The target is the DUF503 domain-containing protein of Anaerobium acetethylicum.

Target sequence: MVTGTAKITMYAPWVHSLKEKRMIVKSVCAKVRNKFNVSISEVEEQDTHQSIVLGLACVTGDAAFADRVIDHVLNFIEEITEAEIVDVKRELL

Starting nanobody, numbered sequentially and serving as the first reference: QVQLQESGGGLVQAGGSLRLSCAASGSTSSIKVTGWYRQAPGKEREQVAGIDRFGETNYADSVKGRFTISRDNDTVYLQMNSLKPEDTAVYYCAAGLKFHYFREEEMDYWGQGTQVTVSS

The two are predicted to dock like this:
Amino acid sequence: MVTGTAKITMYAPWVHSLKEKRMIVKSVCAKVRNKFNVSISEVEEQDTHQSIVLGLACVTGDAAFADRVIDHVLNFIEEITEAEIVDVKRELL
Amino acid sequence: QVQLQESGGGLVQAGGSLRLSCAASGSTSSIKVTGWYRQAPGKEREQVAGIDRFGETNYADSVKGRFTISRDNDTVYLQMNSLKPEDTAVYYCAAGLKFHYFREEEMDYWGQGTQVTVSS
């Protein structure tokens, strides 16, 4: 059993309220969950309006597959939002 | 289009050090991951080290503690310390335009390679 994890830090410089930020977070997480069999949610910086930190997890029987799922989620996020990915910390457990 | 040029290879005695450079030019802002790979005669090419655009690094077990990958703008370096004859290979720099975990088959651009020879 392999657990793939990633902490994805994003920056949305045009956002000026927590309401706007939370709409972006909700939209990104919903789209990711709709396309991929993963758990994803905001895990840090919930009280800042330009910083978004998402936690991602998937469970597989194969380490190579877990890495590929994380890759596809990252590339999908880049396609679906104007918020910039500025850091990714990923780990297989 | 991205062009990669390796430099810094050569002949060195075991226990010595070399620093390889990979200079990227062209559409370099599109690069998500950069890696060093090596191929010894008669062997398959293998990953040595990788660095993503955020500075996160990965190393093959055989080089951990001896090799260090780093990046300064469009140039990626591989500092190779405590070299062994087993490190003798052609070293290639490669760049990927999508996020991936340094998989050789997903690299989009390759340099021509630089020879590293470690004598005993």

All structures and outcomes here are computed predictions, not laboratory measurements.

## Mutant 1: F54→M + F99→N

When F54→M + F99→N is modeled, the complex is greatly destabilized. In the reference, CDR2 residue F54 lies against target strand residues I85 through V88, and CDR3 residue F99 against helix residues L74 and N75. The mutant cannot be placed reliably, perhaps because both patches lose an aromatic ring.

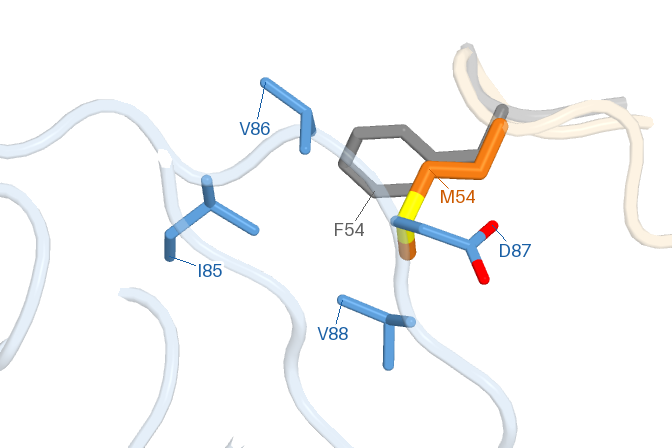
F54→M overlaid on the reference pose near target I85–V88, with the old side chain gray, the new one orange and target residues blue. Dashes in these pictures mark polar contacts in a single prediction; the discussion ignores those that don't recur across predictions.

## Mutant 2: R103→L + E104→A

Assuming the binder acquires R103→L + E104→A in CDR3, the complex is predicted to be less stable. R103 forms a salt bridge with target D71 that leucine cannot make, while E104 has no persistent contact. The lost bridge is a plausible cause, although the mutant's pose is uncertain.

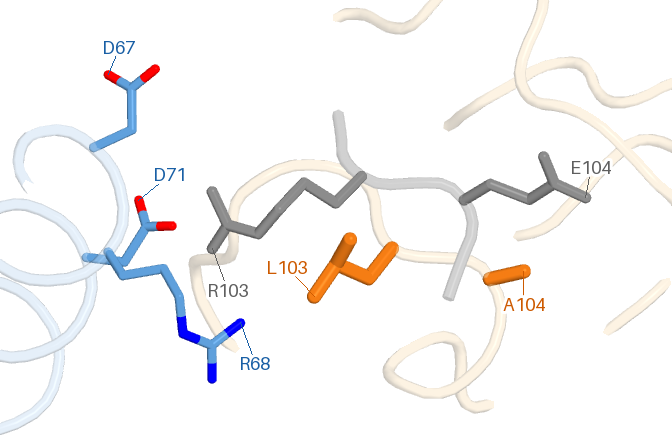
R103→L + E104→A with target D67, R68 and D71.

## Mutant 3: R103→K

Given R103→K, the mutant is expected to fall short of the reference in binding. Lysine, like arginine, pairs with target D71 and sits near the like-charged target R68. The contacts do not explain the loss, though arginine's broad guanidinium group may fit better.

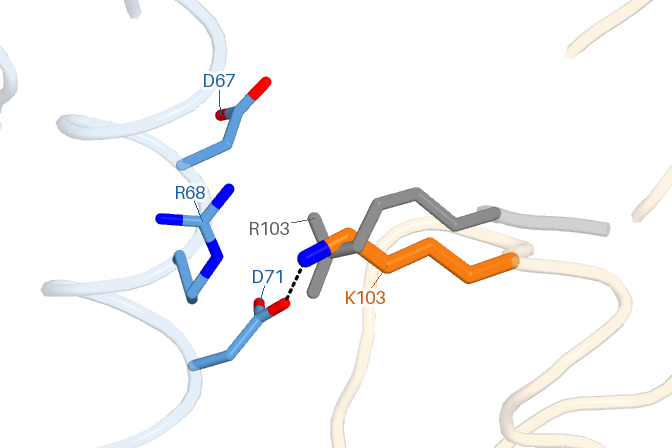
R103→K with target D67, R68 and D71.

## Mutant 4: H100→N

Against the target, H100→N in CDR3 makes for a much better predicted binder. Histidine grazes target D71 and R90, and asparagine only D71, but the neighboring binder F99 now reaches target E78. The smaller residue may let the loop settle against the helix. This mutant becomes the reference.

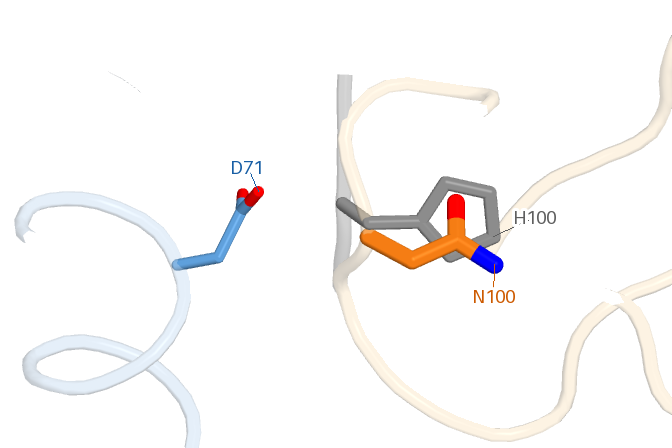
H100→N with target D71.

## Mutant 5: E105→G

For the E105→G mutant, we expect binding on par with the reference. Glycine gives up this CDR3 position's salt bridge with target R68 and makes no lasting contact, suggesting that the pair contributes little. The substitution is not retained.

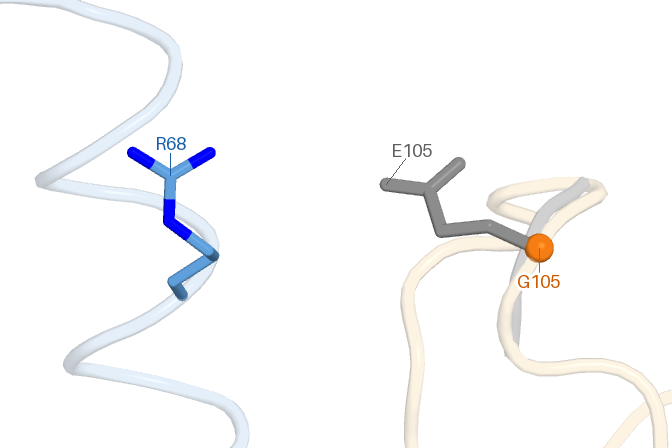
E105→G with target R68.

## Mutant 6: Y101→D

Provided Y101→D is present, the binder's modeled hold loosens sharply. In CDR3, Y101 rests against target D67 and R90, with a backbone hydrogen bond to D71. Aspartate only brushes target R68 and D71, and binder E56 loses its salt bridge to target K89. A short, acidic side chain probably suits neither the distance nor the nearby aspartates.

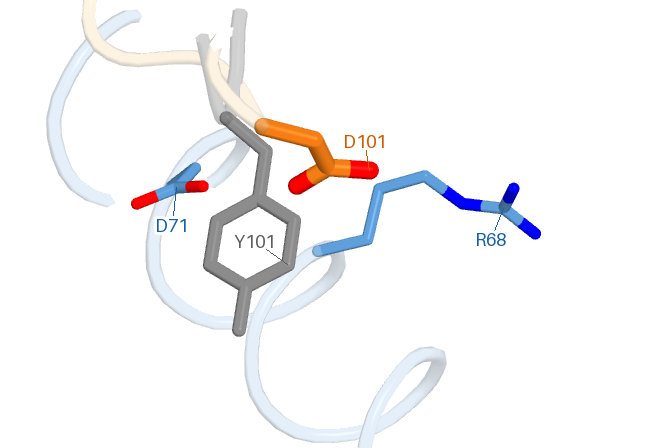
Y101→D with target R68 and D71, the reference binder overlaid on the new pose.

## Mutant 7: E56→T + F99→V

When E56→T + F99→V is modeled, the complex is strongly destabilized. Threonine cannot reproduce the salt bridge from CDR2 residue E56 to target K89. Valine has much less surface than F99, which covers target D71, L74, N75 and E78. No dependable pose emerges, and either loss could be responsible.

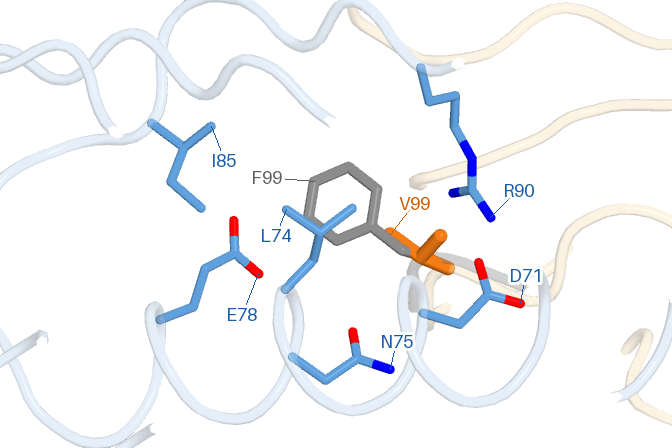
F99→V with target D71, L74, N75, E78, I85 and R90.

## Mutant 8: K32→S + Y101→V

Assuming the binder acquires K32→S + Y101→V, the complex is predicted to be far less stable. Serine removes the charge that pairs CDR1 residue K32 with target E78, and valine lacks the ring that meets target D67 and R90. The binding mode is unresolved, and the two effects cannot be separated.

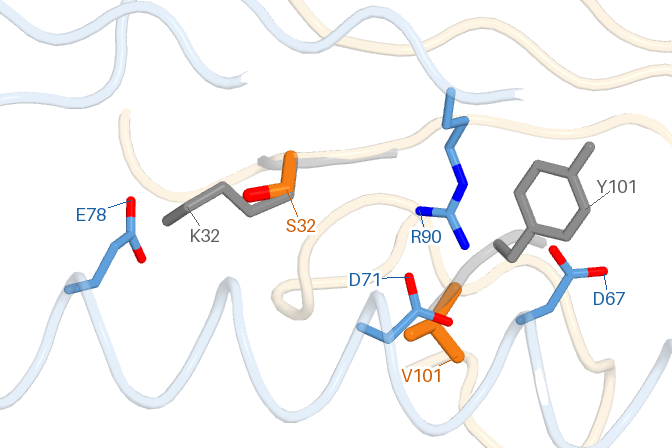
K32→S + Y101→V overlaid on the reference pose near target D67, D71, E78 and R90.

## Mutant 9: N100→W

Given N100→W, the mutant is expected to bind far more weakly than the reference. Asparagine only skims target D71, and with tryptophan the binder finds no reliable position. As with histidine, a ring may be too bulky here.

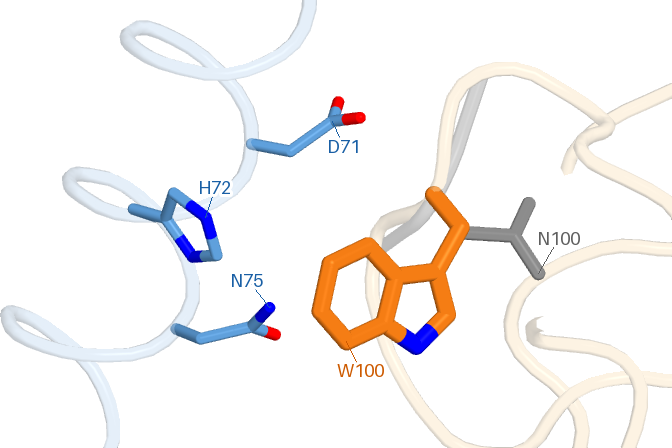
N100→W with target D71, H72 and N75.

## Mutant 10: R53→V + Y101→V

Against the target, R53→V + Y101→V makes for a much worse predicted binder, with no clear pose. CDR2 residue R53 has only marginal contact with target E84. Losing Y101's more extensive contact with target D67 and R90 seems the likelier cause, but neither substitution is isolated.

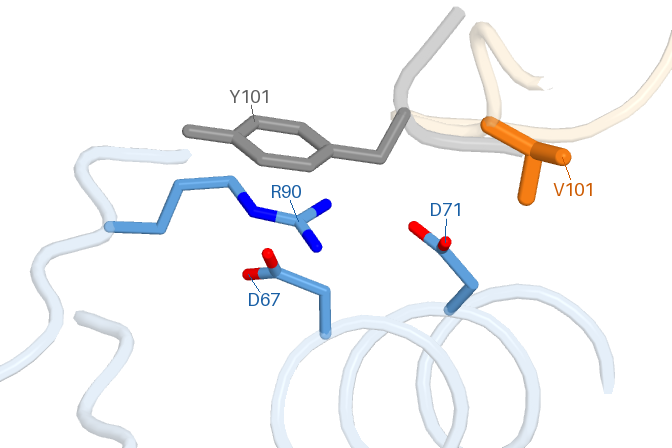
Y101→V overlaid on the reference pose near target D67, D71 and R90.

## Mutant 11: F99→D + R103→Y

For the F99→D + R103→Y mutant, we expect much weaker binding than the reference's. Aspartate replaces a ring lying between target D71 and E78 with a potentially repelled charge, while tyrosine cannot form R103's salt bridge to D71. These explanations are tentative because the mutant does not dock convincingly.

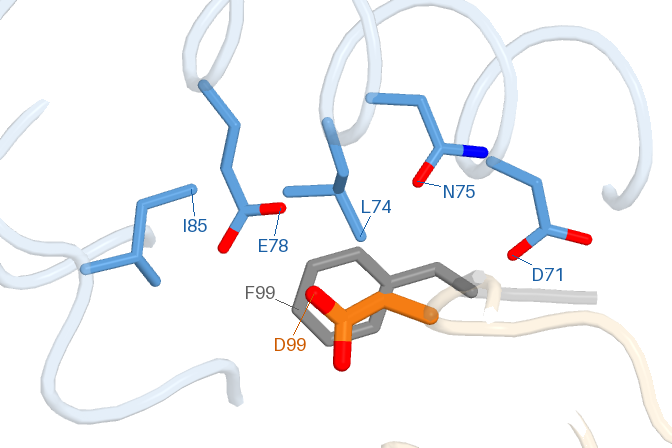
F99→D overlaid on the reference pose near target D71, L74, N75, E78 and I85.

## Mutant 12: R53→S + Y101→T

Provided R53→S + Y101→T is present, the binder's predicted hold loosens. Serine drops R53's faint contact with target E84. Threonine still meets target D67 but loses R90 and the backbone hydrogen bond to D71, consistent with a need for reach at binder position 101.

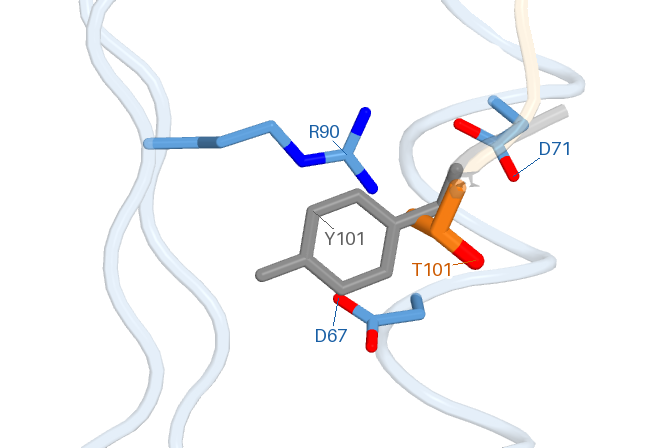
Y101→T with target D67, D71 and R90.

## Mutant 13: F54→Y

When F54→Y is modeled, the complex is greatly destabilized and its arrangement becomes uncertain. The only addition is a hydroxyl on the ring that lies along target I85 through V88. This largely nonpolar stretch may accommodate the polar group poorly.

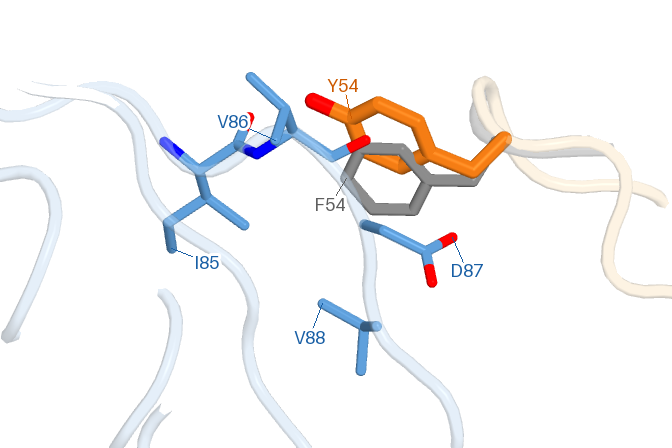
F54→Y overlaid on the reference pose near target I85–V88.

## Mutant 14: N100→K

Assuming the binder acquires N100→K, the complex is predicted to be far less stable. Lysine might seem a partner for target D71, which asparagine lightly touches, yet no credible pose results. Together with histidine and tryptophan, this suggests that the position favors a compact, neutral residue.

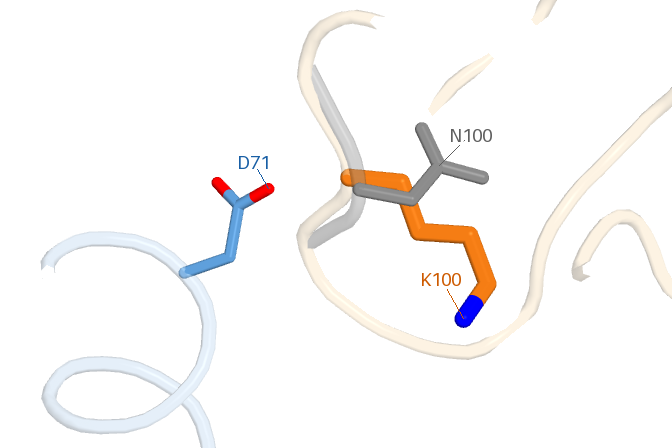
N100→K with target D71.

## Mutant 15: N100→H + R103→L

Given N100→H + R103→L, the mutant is expected to fall far short of the reference in binding. Leucine keeps contact with target R68 but loses the D71 salt bridge. Histidine still grazes D71, while binder F99 leaves target E78 and gains I85. Reversing the favorable H100→N substitution probably compounds the loss of the bridge.

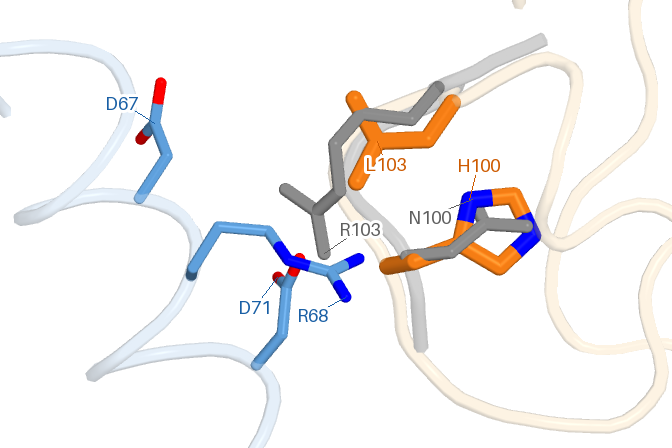
N100→H + R103→L with target D67, R68 and D71.

## Mutant 16: F54→P + R103→G

Against the target, F54→P + R103→G makes for a far worse predicted binder. Proline removes the aromatic surface along target I85 through V88 and constrains the CDR2 backbone, while glycine leaves no side chain to pair with target D71. Both could explain why the binder is not placed with confidence.

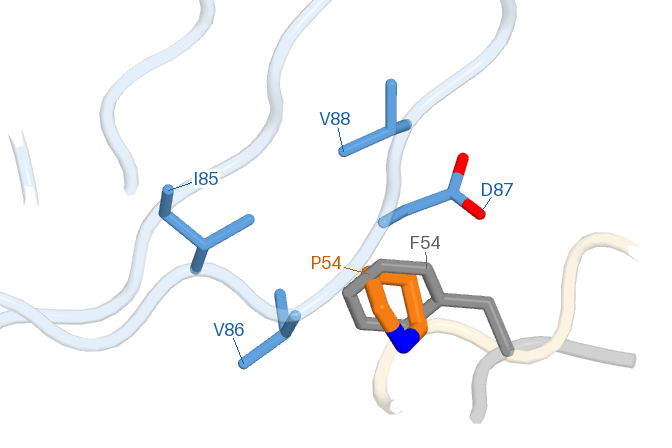
F54→P with target I85–V88.

## Mutant 17: F99→Y + Y101→R

For the F99→Y + Y101→R mutant, we expect stronger binding than the reference's. Y99 gives up contact with target D71 but keeps L74, N75, E78 and the backbone hydrogen bond to N75, and adds a hydrogen bond to E78. R101 preserves tyrosine's contacts with target D67, D71 and R90, despite sharing R90's charge. The new bond and a positive charge near the aspartates may both help, but their shares are unknown. This mutant becomes the reference.

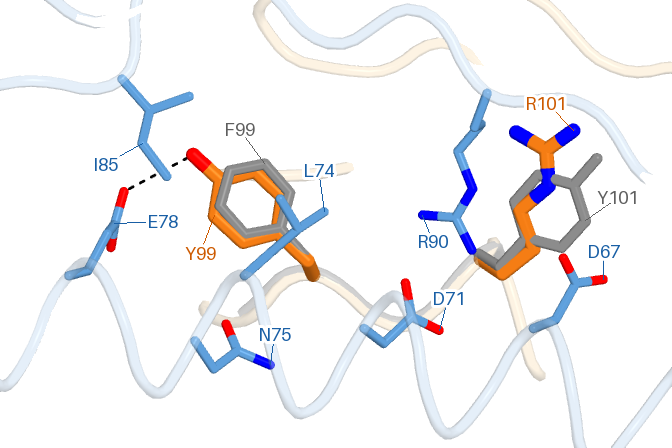
F99→Y + Y101→R with target D67, D71, L74, N75, E78, I85 and R90.

## Mutant 18: F54→Y

Provided F54→Y is present in the new reference, the modeled hold loosens sharply. Tyrosine keeps the contacts along target I85 through V88 and hydrogen-bonds to the I85 backbone, but binder R53 loses its own bond to that backbone. Binder R101 gains a salt bridge with target D67. These exchanges do not account for so large a loss, though the hydroxyl is unfavorable in both backgrounds.

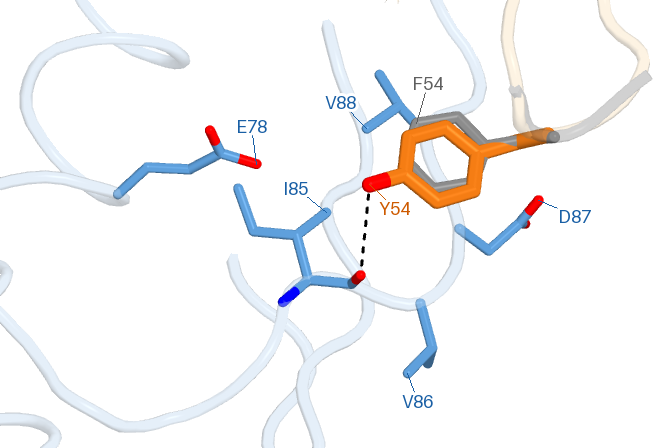
F54→Y with target E78 and I85–V88.

## Final design and target preferences

The best design is mutant 17, which carries F99→Y + H100→N + Y101→R. It has a confidently modeled interface and is predicted to bind far better than the starting nanobody.

Final sequence: QVQLQESGGGLVQAGGSLRLSCAASGSTSSIKVTGWYRQAPGKEREQVAGIDRFGETNYADSVKGRFTISRDNDTVYLQMNSLKPEDTAVYYCAAGLKYNRFREEEMDYWGQGTQVTVSS

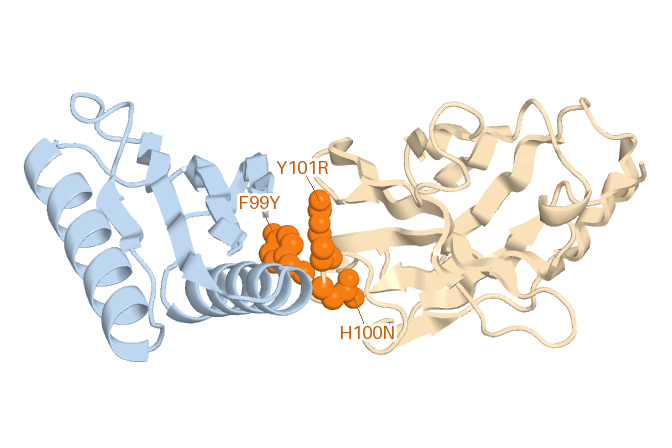
The final complex, with the target pale blue, the binder pale orange and side chains that differ from the start shown as orange spheres.

The predictions favor a binder that engages both the target's helix and its strand. Along the helix, they favor an aromatic residue at binder position 99 against L74, N75 and E78, a small neutral residue at 100, a long side chain at 101 spanning D67 and R90, and arginine at 103 paired with D71. The preferences at 99 and 101 rest largely on combined substitutions.

Along the strand, they favor phenylalanine at binder position 54 over I85 through V88. The final model also pairs binder K32, R53 and E56 with target E78, E84 and K89, respectively, although none is tested alone. Binder E105 appears dispensable.

The predictions argue against a hydroxyl on the ring at 54, smaller replacements for the rings at 54 and 99, bulky or long side chains at 100, short or acidic ones at 101, and replacing R103, even with lysine.